# Side-chain requirements for an antibody Fv against a DUF2384 protein

A surface that mixes helices with loops poses two chemical problems at once: a binder must cover exposed nonpolar side chains while accommodating the charges and backbone groups beside them. The DUF2384 domain-containing protein from Verrucomicrobiales presented such a surface to an antibody Fv. All structures and binding effects described here were computed and would need confirmation by experiment.

Target: MNKVREGLSFDEFHAMQEIPGVTEEKMGALLGMSRATLHRRKNTGFLDRAESDRLVRYARVFRTVRDFHRNQETAARWLNSPEMAFNYENPLDYADTEIGAREVEALIWRIENGVPN

Starting Fv: VH: DVQLQESGPSLVKPSQTLSLTCSVTGDSITSGYWSWIRKFPGNRLEYMGYVQSDGNTFYNPSLKSRISITRDTSKNQYYLDLNSVTTEDTATYYCANISNDYWGQGTLVTVSA VL: DIVLTQSPATLSVTPGNSVSLSCRASQSVFYSLHWYQQKSHESPRLLIKAAYKLQSGIPSRFSGSGSGTDFTLSINSVETEDFGMYFCQQTYSNHVTFGGGTKLEIK

Residues were numbered sequentially along each chain, rather than by an antibody convention.

## Heavy-chain Ser99 to Gly

The starting Fv, the first lead, had no reliably modelled binding mode, so the partners of heavy-chain Ser99 in CDR-H3 were unknown. The model suggested that Ser99 to Gly left affinity about where it was. The mutant's placement was also uncertain, and it was set aside.

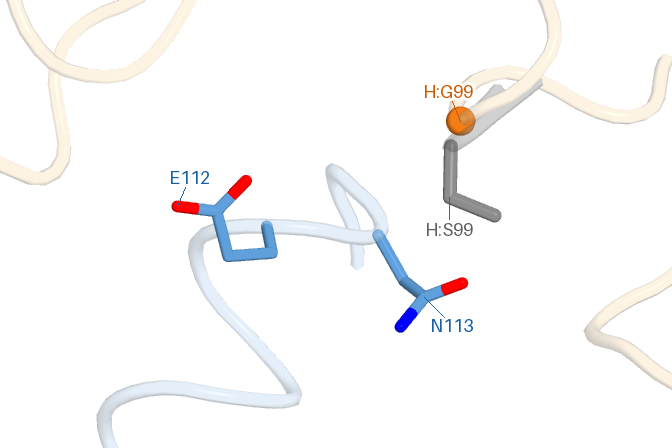
Heavy-chain Ser99 to Gly near target Glu112 and Asn113, with the old binder overlaid on the new pose (old side chain gray, new orange, target residues blue). Only one of the repeated predictions is pictured each time, with dashes for its possible hydrogen bonds; a bond that most other predictions lack is treated as absent in the text.

## Heavy-chain Tyr33 to Trp and light-chain Tyr31 to Leu

This mutant enlarged a CDR-H1 ring and replaced a CDR-L1 ring with an aliphatic group, neither tyrosine having assignable contacts. Predicted binding stayed roughly the same. No dependable pose emerged, and neither mutation was kept.

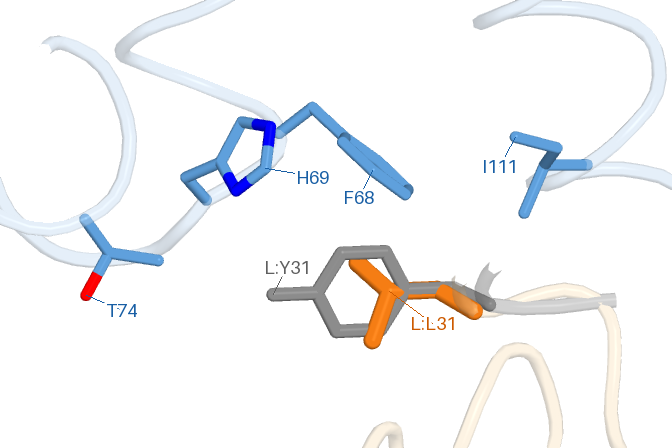
Light-chain Tyr31 to Leu with target Phe68, His69, Thr74 and Ile111.

## Light-chain Lys53 to Ala

Lys53 to Ala removed a positive charge, with no identified partner, from CDR-L2. Against the current lead, the prediction was worse. The charge may have been useful, but no trustworthy pose showed how. Lysine was retained.

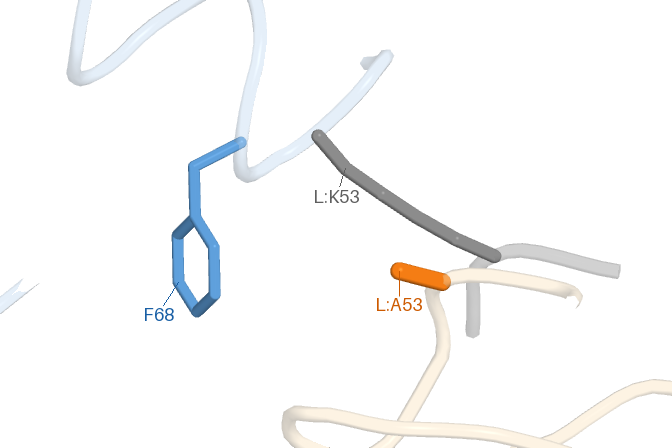
Light-chain Lys53 to Ala with target Phe68, the old binder overlaid on the new pose.

## Light-chain Phe30 to Gln

In CDR-L1, Phe30, whose contacts were unresolved, gave way to a polar amide. Computed affinity stood about level with that of the current lead. The binding mode remained undefined, and the mutation was dropped.

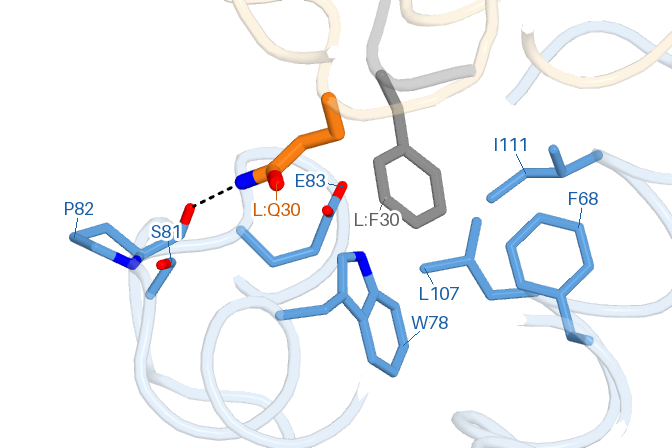
Light-chain Phe30 to Gln with target residues including Phe68, Trp78, Leu107 and Ile111.

## Light-chain Phe30 to Leu

The same phenylalanine was next replaced by leucine. The predicted effect was to improve binding, and this mutant became the current lead. A credible pose appeared, with light-chain Leu30 resting against target Trp78 and Ile111. A branched hydrocarbon plausibly suited this nonpolar helical patch better than glutamine, although its advantage over phenylalanine was unexplained.

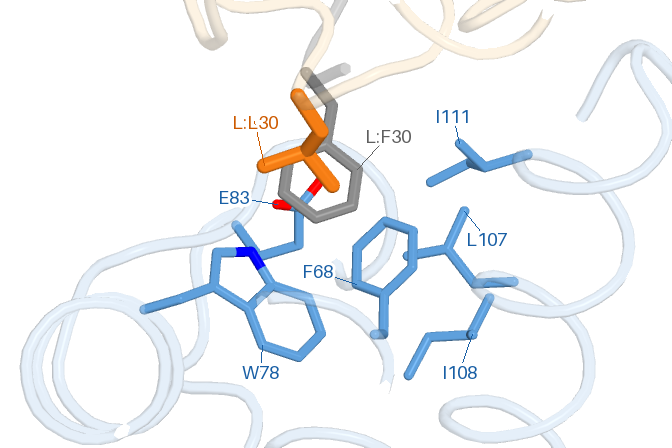
Light-chain Phe30 to Leu with target residues including Phe68, Trp78, Leu107 and Ile111.

## Heavy-chain Ser99 to Gly, revisited

Ser99 to Gly was repeated in the current lead, where the serine grazed target Asn113 and Gly114. The resulting complex was predicted to be tighter, and the mutation was carried forward. Glycine made the same marginal contacts, so any benefit may have come from backbone freedom in CDR-H3. Its earlier neutrality suggested that the effect depended on light-chain Leu30.

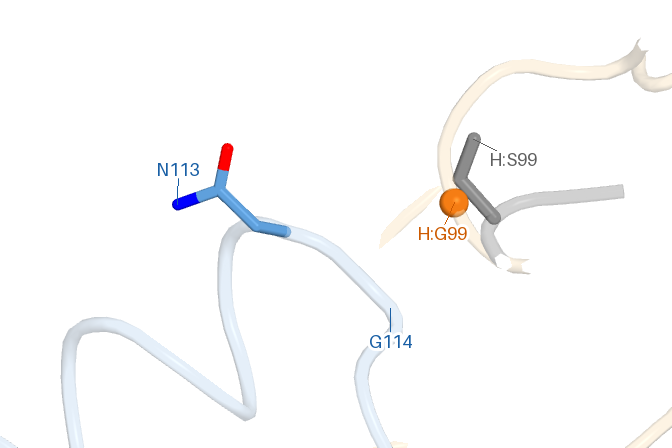
Heavy-chain Ser99 to Gly beside target Asn113 and Gly114.

## Light-chain Tyr31 to Met and Asn94 to Lys

Light-chain Tyr31 lay against target Phe68 and His69, while Asn94 in CDR-L3 only brushed target Pro116 and Asn117. The model suggested that mutating both raised affinity, and both mutations were adopted. Met31 kept the contact with target Phe68 alone, and Lys94 settled against target Asn117. Flexible methionine may have fitted the aromatic ring well, and lysine offered longer reach, but their contributions could not be separated.

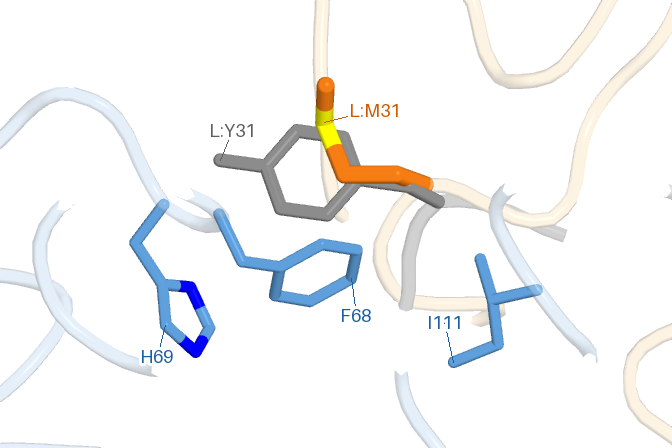
Light-chain Tyr31 to Met with target Phe68, His69 and Ile111.

## Light-chain Lys49 to Ser

The framework residue Lys49 leaned on target Asn113 and Gly114. With serine in its place, predicted binding got worse, and the mutant was discarded. Ser49 scarcely reached target Glu112, and neighbouring light-chain Ala50 lost its contact with that glutamate. Serine was probably too short to span the gap.

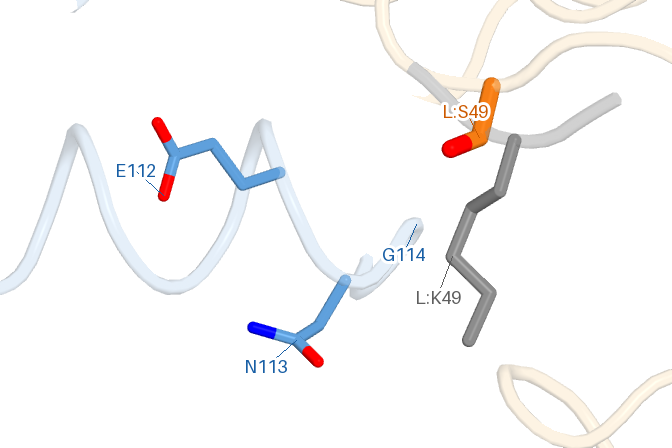
Light-chain Lys49 to Ser with target Glu112, Asn113 and Gly114.

## Heavy-chain Tyr33 to Val

Tyr33 to Val removed a CDR-H1 ring that contacted target Val115. Mutant and current lead were computed to be about equivalent, and tyrosine stayed. The new valine only skimmed target Val115, suggesting that close packing here contributed little.

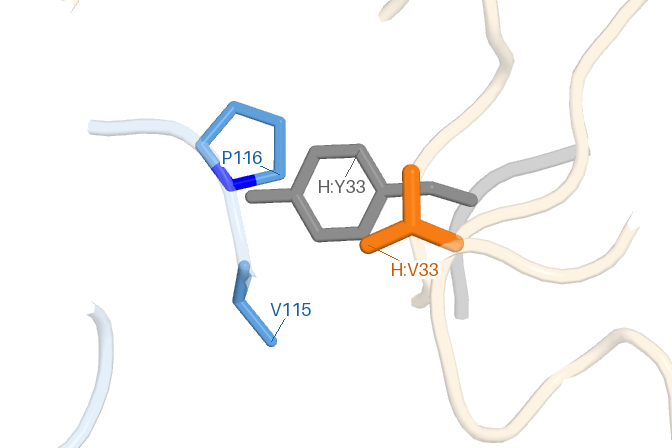
Heavy-chain Tyr33 to Val with target Val115 and Pro116.

## Light-chain Ala50 to Asn

Ala50 in CDR-L2, which sat against target Glu112, was enlarged to asparagine. Predicted affinity fell far below that of the current lead, so alanine was kept. Asn50 still contacted target Glu112 and hydrogen-bonded to the backbone of both that residue and Ile111. Light-chain Leu30 gained contact with target Phe68, and light-chain Tyr92 a backbone-to-backbone hydrogen bond with target Asn117. However, heavy-chain Tyr50 and light-chain Ser32 and Lys49 lost their packing against target Pro116, Ile111 and Asn113, respectively. Making room for the amide apparently cost more than the new bonds returned.

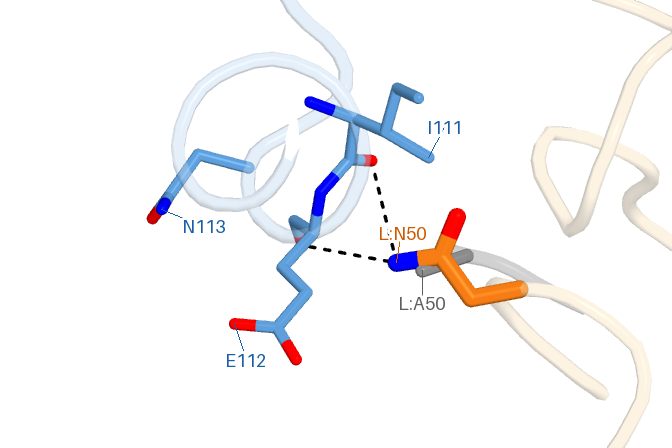
Light-chain Ala50 to Asn with target Ile111, Glu112 and Asn113.

## Light-chain Tyr52 to Pro

Tyr52 in CDR-L2 lay alongside target Arg70. The modelled effect of proline there was to reduce binding, and it was not adopted. Pro52 made no persistent target contact. Aromatic rings pair well with arginine, so losing that pairing was a likely cause, though proline may also have strained the loop.

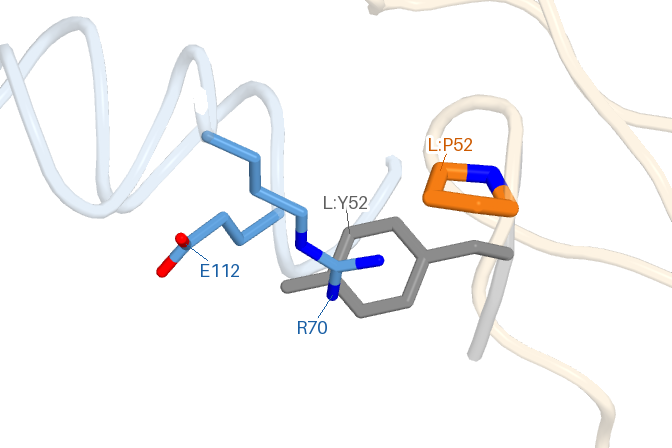
Light-chain Tyr52 to Pro with target Arg70 and Glu112.

## Heavy-chain Tyr50 to Asp and light-chain Leu30 to Tyr

Heavy-chain Tyr50 in CDR-H2 contacted target Pro116, and light-chain Leu30 contacted target Trp78 and Ile111. With both mutated, the complex was expected to be about as tight as before, and the current lead stood.

Asp50 had no stable partner. Tyr30 preserved leucine's contacts, added target Phe68 and His69, and hydrogen-bonded to the histidine. Light-chain Tyr52 gained a hydrogen bond to the backbone of target Phe68, whereas heavy-chain Ile98 and light-chain Ser32 and Ala50 lost packing against target Pro116, Ile111 and Glu112, respectively. Gains and losses may have cancelled.

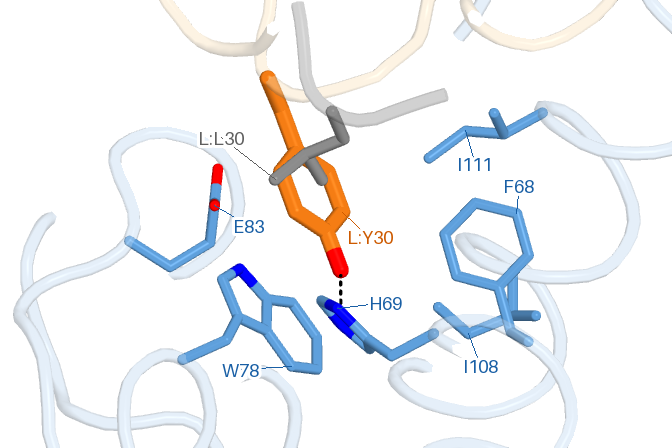
Light-chain Leu30 to Tyr with target residues including Phe68, His69, Trp78 and Ile111.

## Heavy-chain Tyr50 to Trp

Tyr50 to Trp widened the ring facing target Pro116. The model indicated essentially unchanged affinity, and tyrosine was retained. Tryptophan met the same proline, its extra surface apparently finding nothing more to cover.

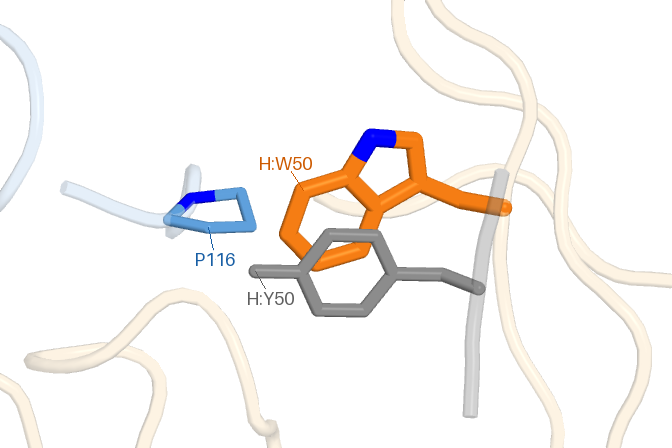
Heavy-chain Tyr50 to Trp beside target Pro116.

## Light-chain Thr91 to Arg

Thr91 in CDR-L3 abutted target Gly114. On mutation to arginine, predicted binding stayed about where it was, leaving the current lead in place. Arg91 kept that contact, hydrogen-bonded to the glycine's backbone and formed a backbone-to-backbone bond with target Asn117. Light-chain Ala50 lost contact with target Glu112, perhaps offsetting these additions.

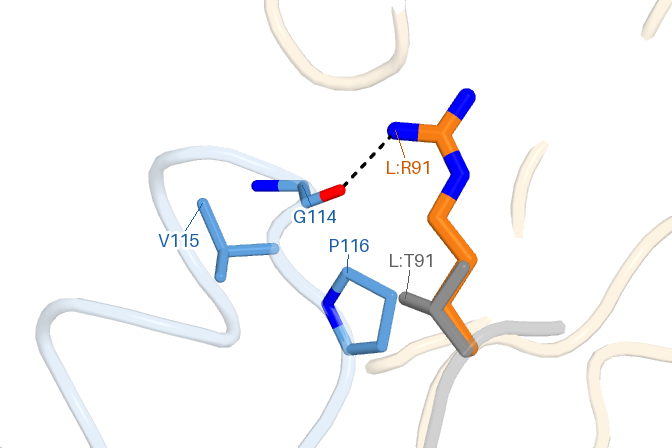
Light-chain Thr91 to Arg with target Gly114, Val115 and Pro116.

## Light-chain Ser32 to Val

Ser32 in CDR-L1, which touched target Ile111, was replaced by β-branched valine. Compared with the current lead, the prediction was far worse, and the mutant was rejected. Val32 still met Ile111, but the pose shifted. Heavy-chain Tyr33, Tyr47 and Tyr50 picked up target Asn113, Pro116 and Val115, respectively, while heavy-chain Ile98 left target Pro116 and light-chain Leu30 left target Trp78 and Ile111. Valine was probably too bulky for the original arrangement.

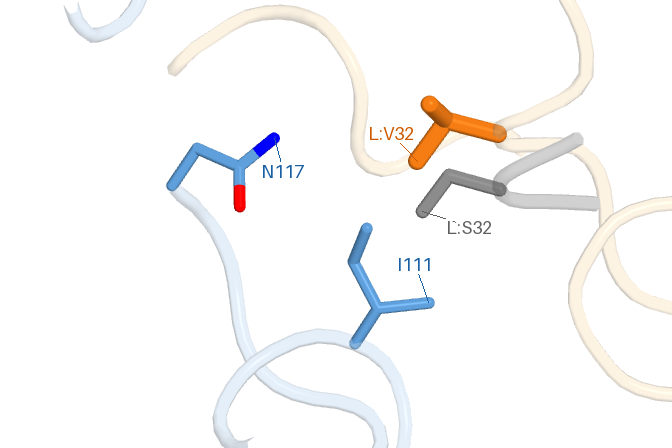
Light-chain Ser32 to Val with target Ile111 and Asn117, the old binder overlaid on the new pose.

## Light-chain Ser32 to Asp and Tyr92 to Arg

This mutant placed charges at Ser32, against target Ile111, and at Tyr92 in CDR-L3. The tyrosine hydrogen-bonded to target Glu83, rested on Met84 and made a backbone hydrogen bond with Asn117. Computed affinity stood far below that of the current lead, and neither mutation was kept.

Asp32 stayed against target Ile111 and hydrogen-bonded to Asn117. Arg92 formed a salt bridge with target Glu83 and retained Met84, but lacked the Asn117 bond. Burying a carboxylate against isoleucine may have been costly, as may losing the tyrosine; neither effect was isolated.

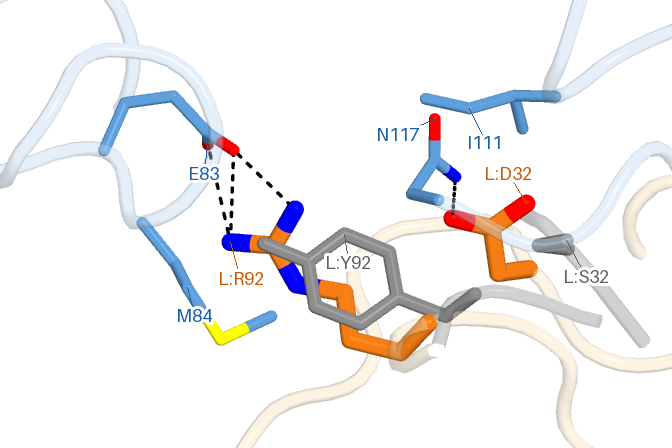
Light-chain Ser32 to Asp and Tyr92 to Arg with target Glu83, Met84, Ile111 and Asn117.

## Light-chain Ser32 to Ala

Ser32 to Ala removed the hydroxyl from the side chain facing target Ile111. Its predicted effect was to improve binding, and the mutation was adopted. Alanine kept the same contact, probably offering a nonpolar surface without valine's bulk or aspartate's charge.

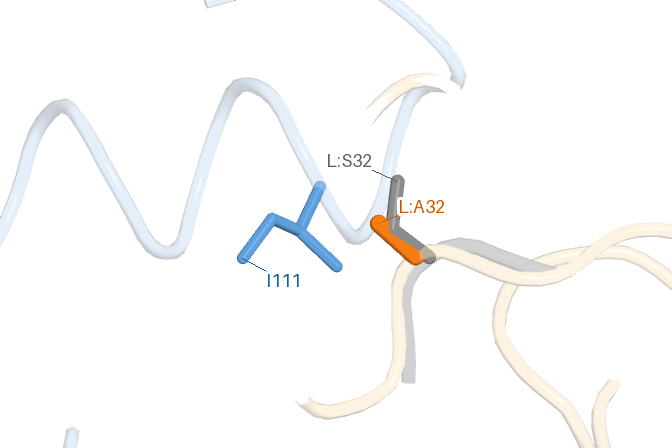
Light-chain Ser32 to Ala beside target Ile111.

## The final design and the target's preferences

The best design overall combined heavy-chain Ser99 to Gly with light-chain Phe30 to Leu, Tyr31 to Met, Ser32 to Ala and Asn94 to Lys. It was predicted to bind far better than the starting Fv, with moderate confidence in the modelled interface.

Final Fv: VH: DVQLQESGPSLVKPSQTLSLTCSVTGDSITSGYWSWIRKFPGNRLEYMGYVQSDGNTFYNPSLKSRISITRDTSKNQYYLDLNSVTTEDTATYYCANIGNDYWGQGTLVTVSA VL: DIVLTQSPATLSVTPGNSVSLSCRASQSVLMALHWYQQKSHESPRLLIKAAYKLQSGIPSRFSGSGSGTDFTLSINSVETEDFGMYFCQQTYSKHVTFGGGTKLEIK

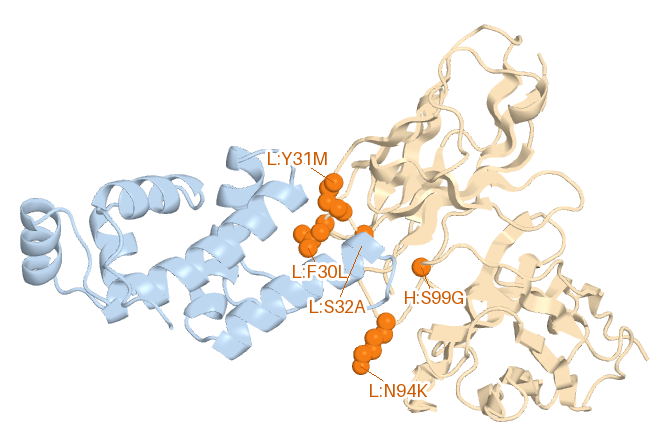
The final complex, with the target pale blue, the binder pale orange and side chains that differ from the start as orange spheres.

The predictions favored nonpolar CDR-L1 side chains over target Phe68, Trp78 and Ile111: leucine at light-chain position 30, a small alanine at 32, and methionine at 31, the last supported only together with light-chain Lys94. Around target Glu112 and Asn113, they favored a compact light-chain Ala50 and the long light-chain Lys49 and Lys53. In the final model Lys53 formed a salt bridge with target Glu112, a possible reason why alanine had fared worse there. Light-chain Tyr52 supplied an aromatic partner for target Arg70.

Light-chain Thr91, Tyr92, Lys94 and Val96 and heavy-chain Tyr33, Tyr50 and Ile98 held the target's terminal loop, Gly114 to Asn117, with Tyr92 also reaching target Glu83 and Met84. Glycine was preferred to serine at nearby heavy-chain position 99 once light-chain Leu30 was present, while heavy-chain positions 33 and 50 tolerated the substitutions tried.

The predictions argued against adding bulk at light-chain positions 32 and 50, shortening Lys49 or Lys53, placing proline at 52, or introducing Asp32 and Arg92 together. They did not reward extra hydrogen bonds that came at the expense of existing packing.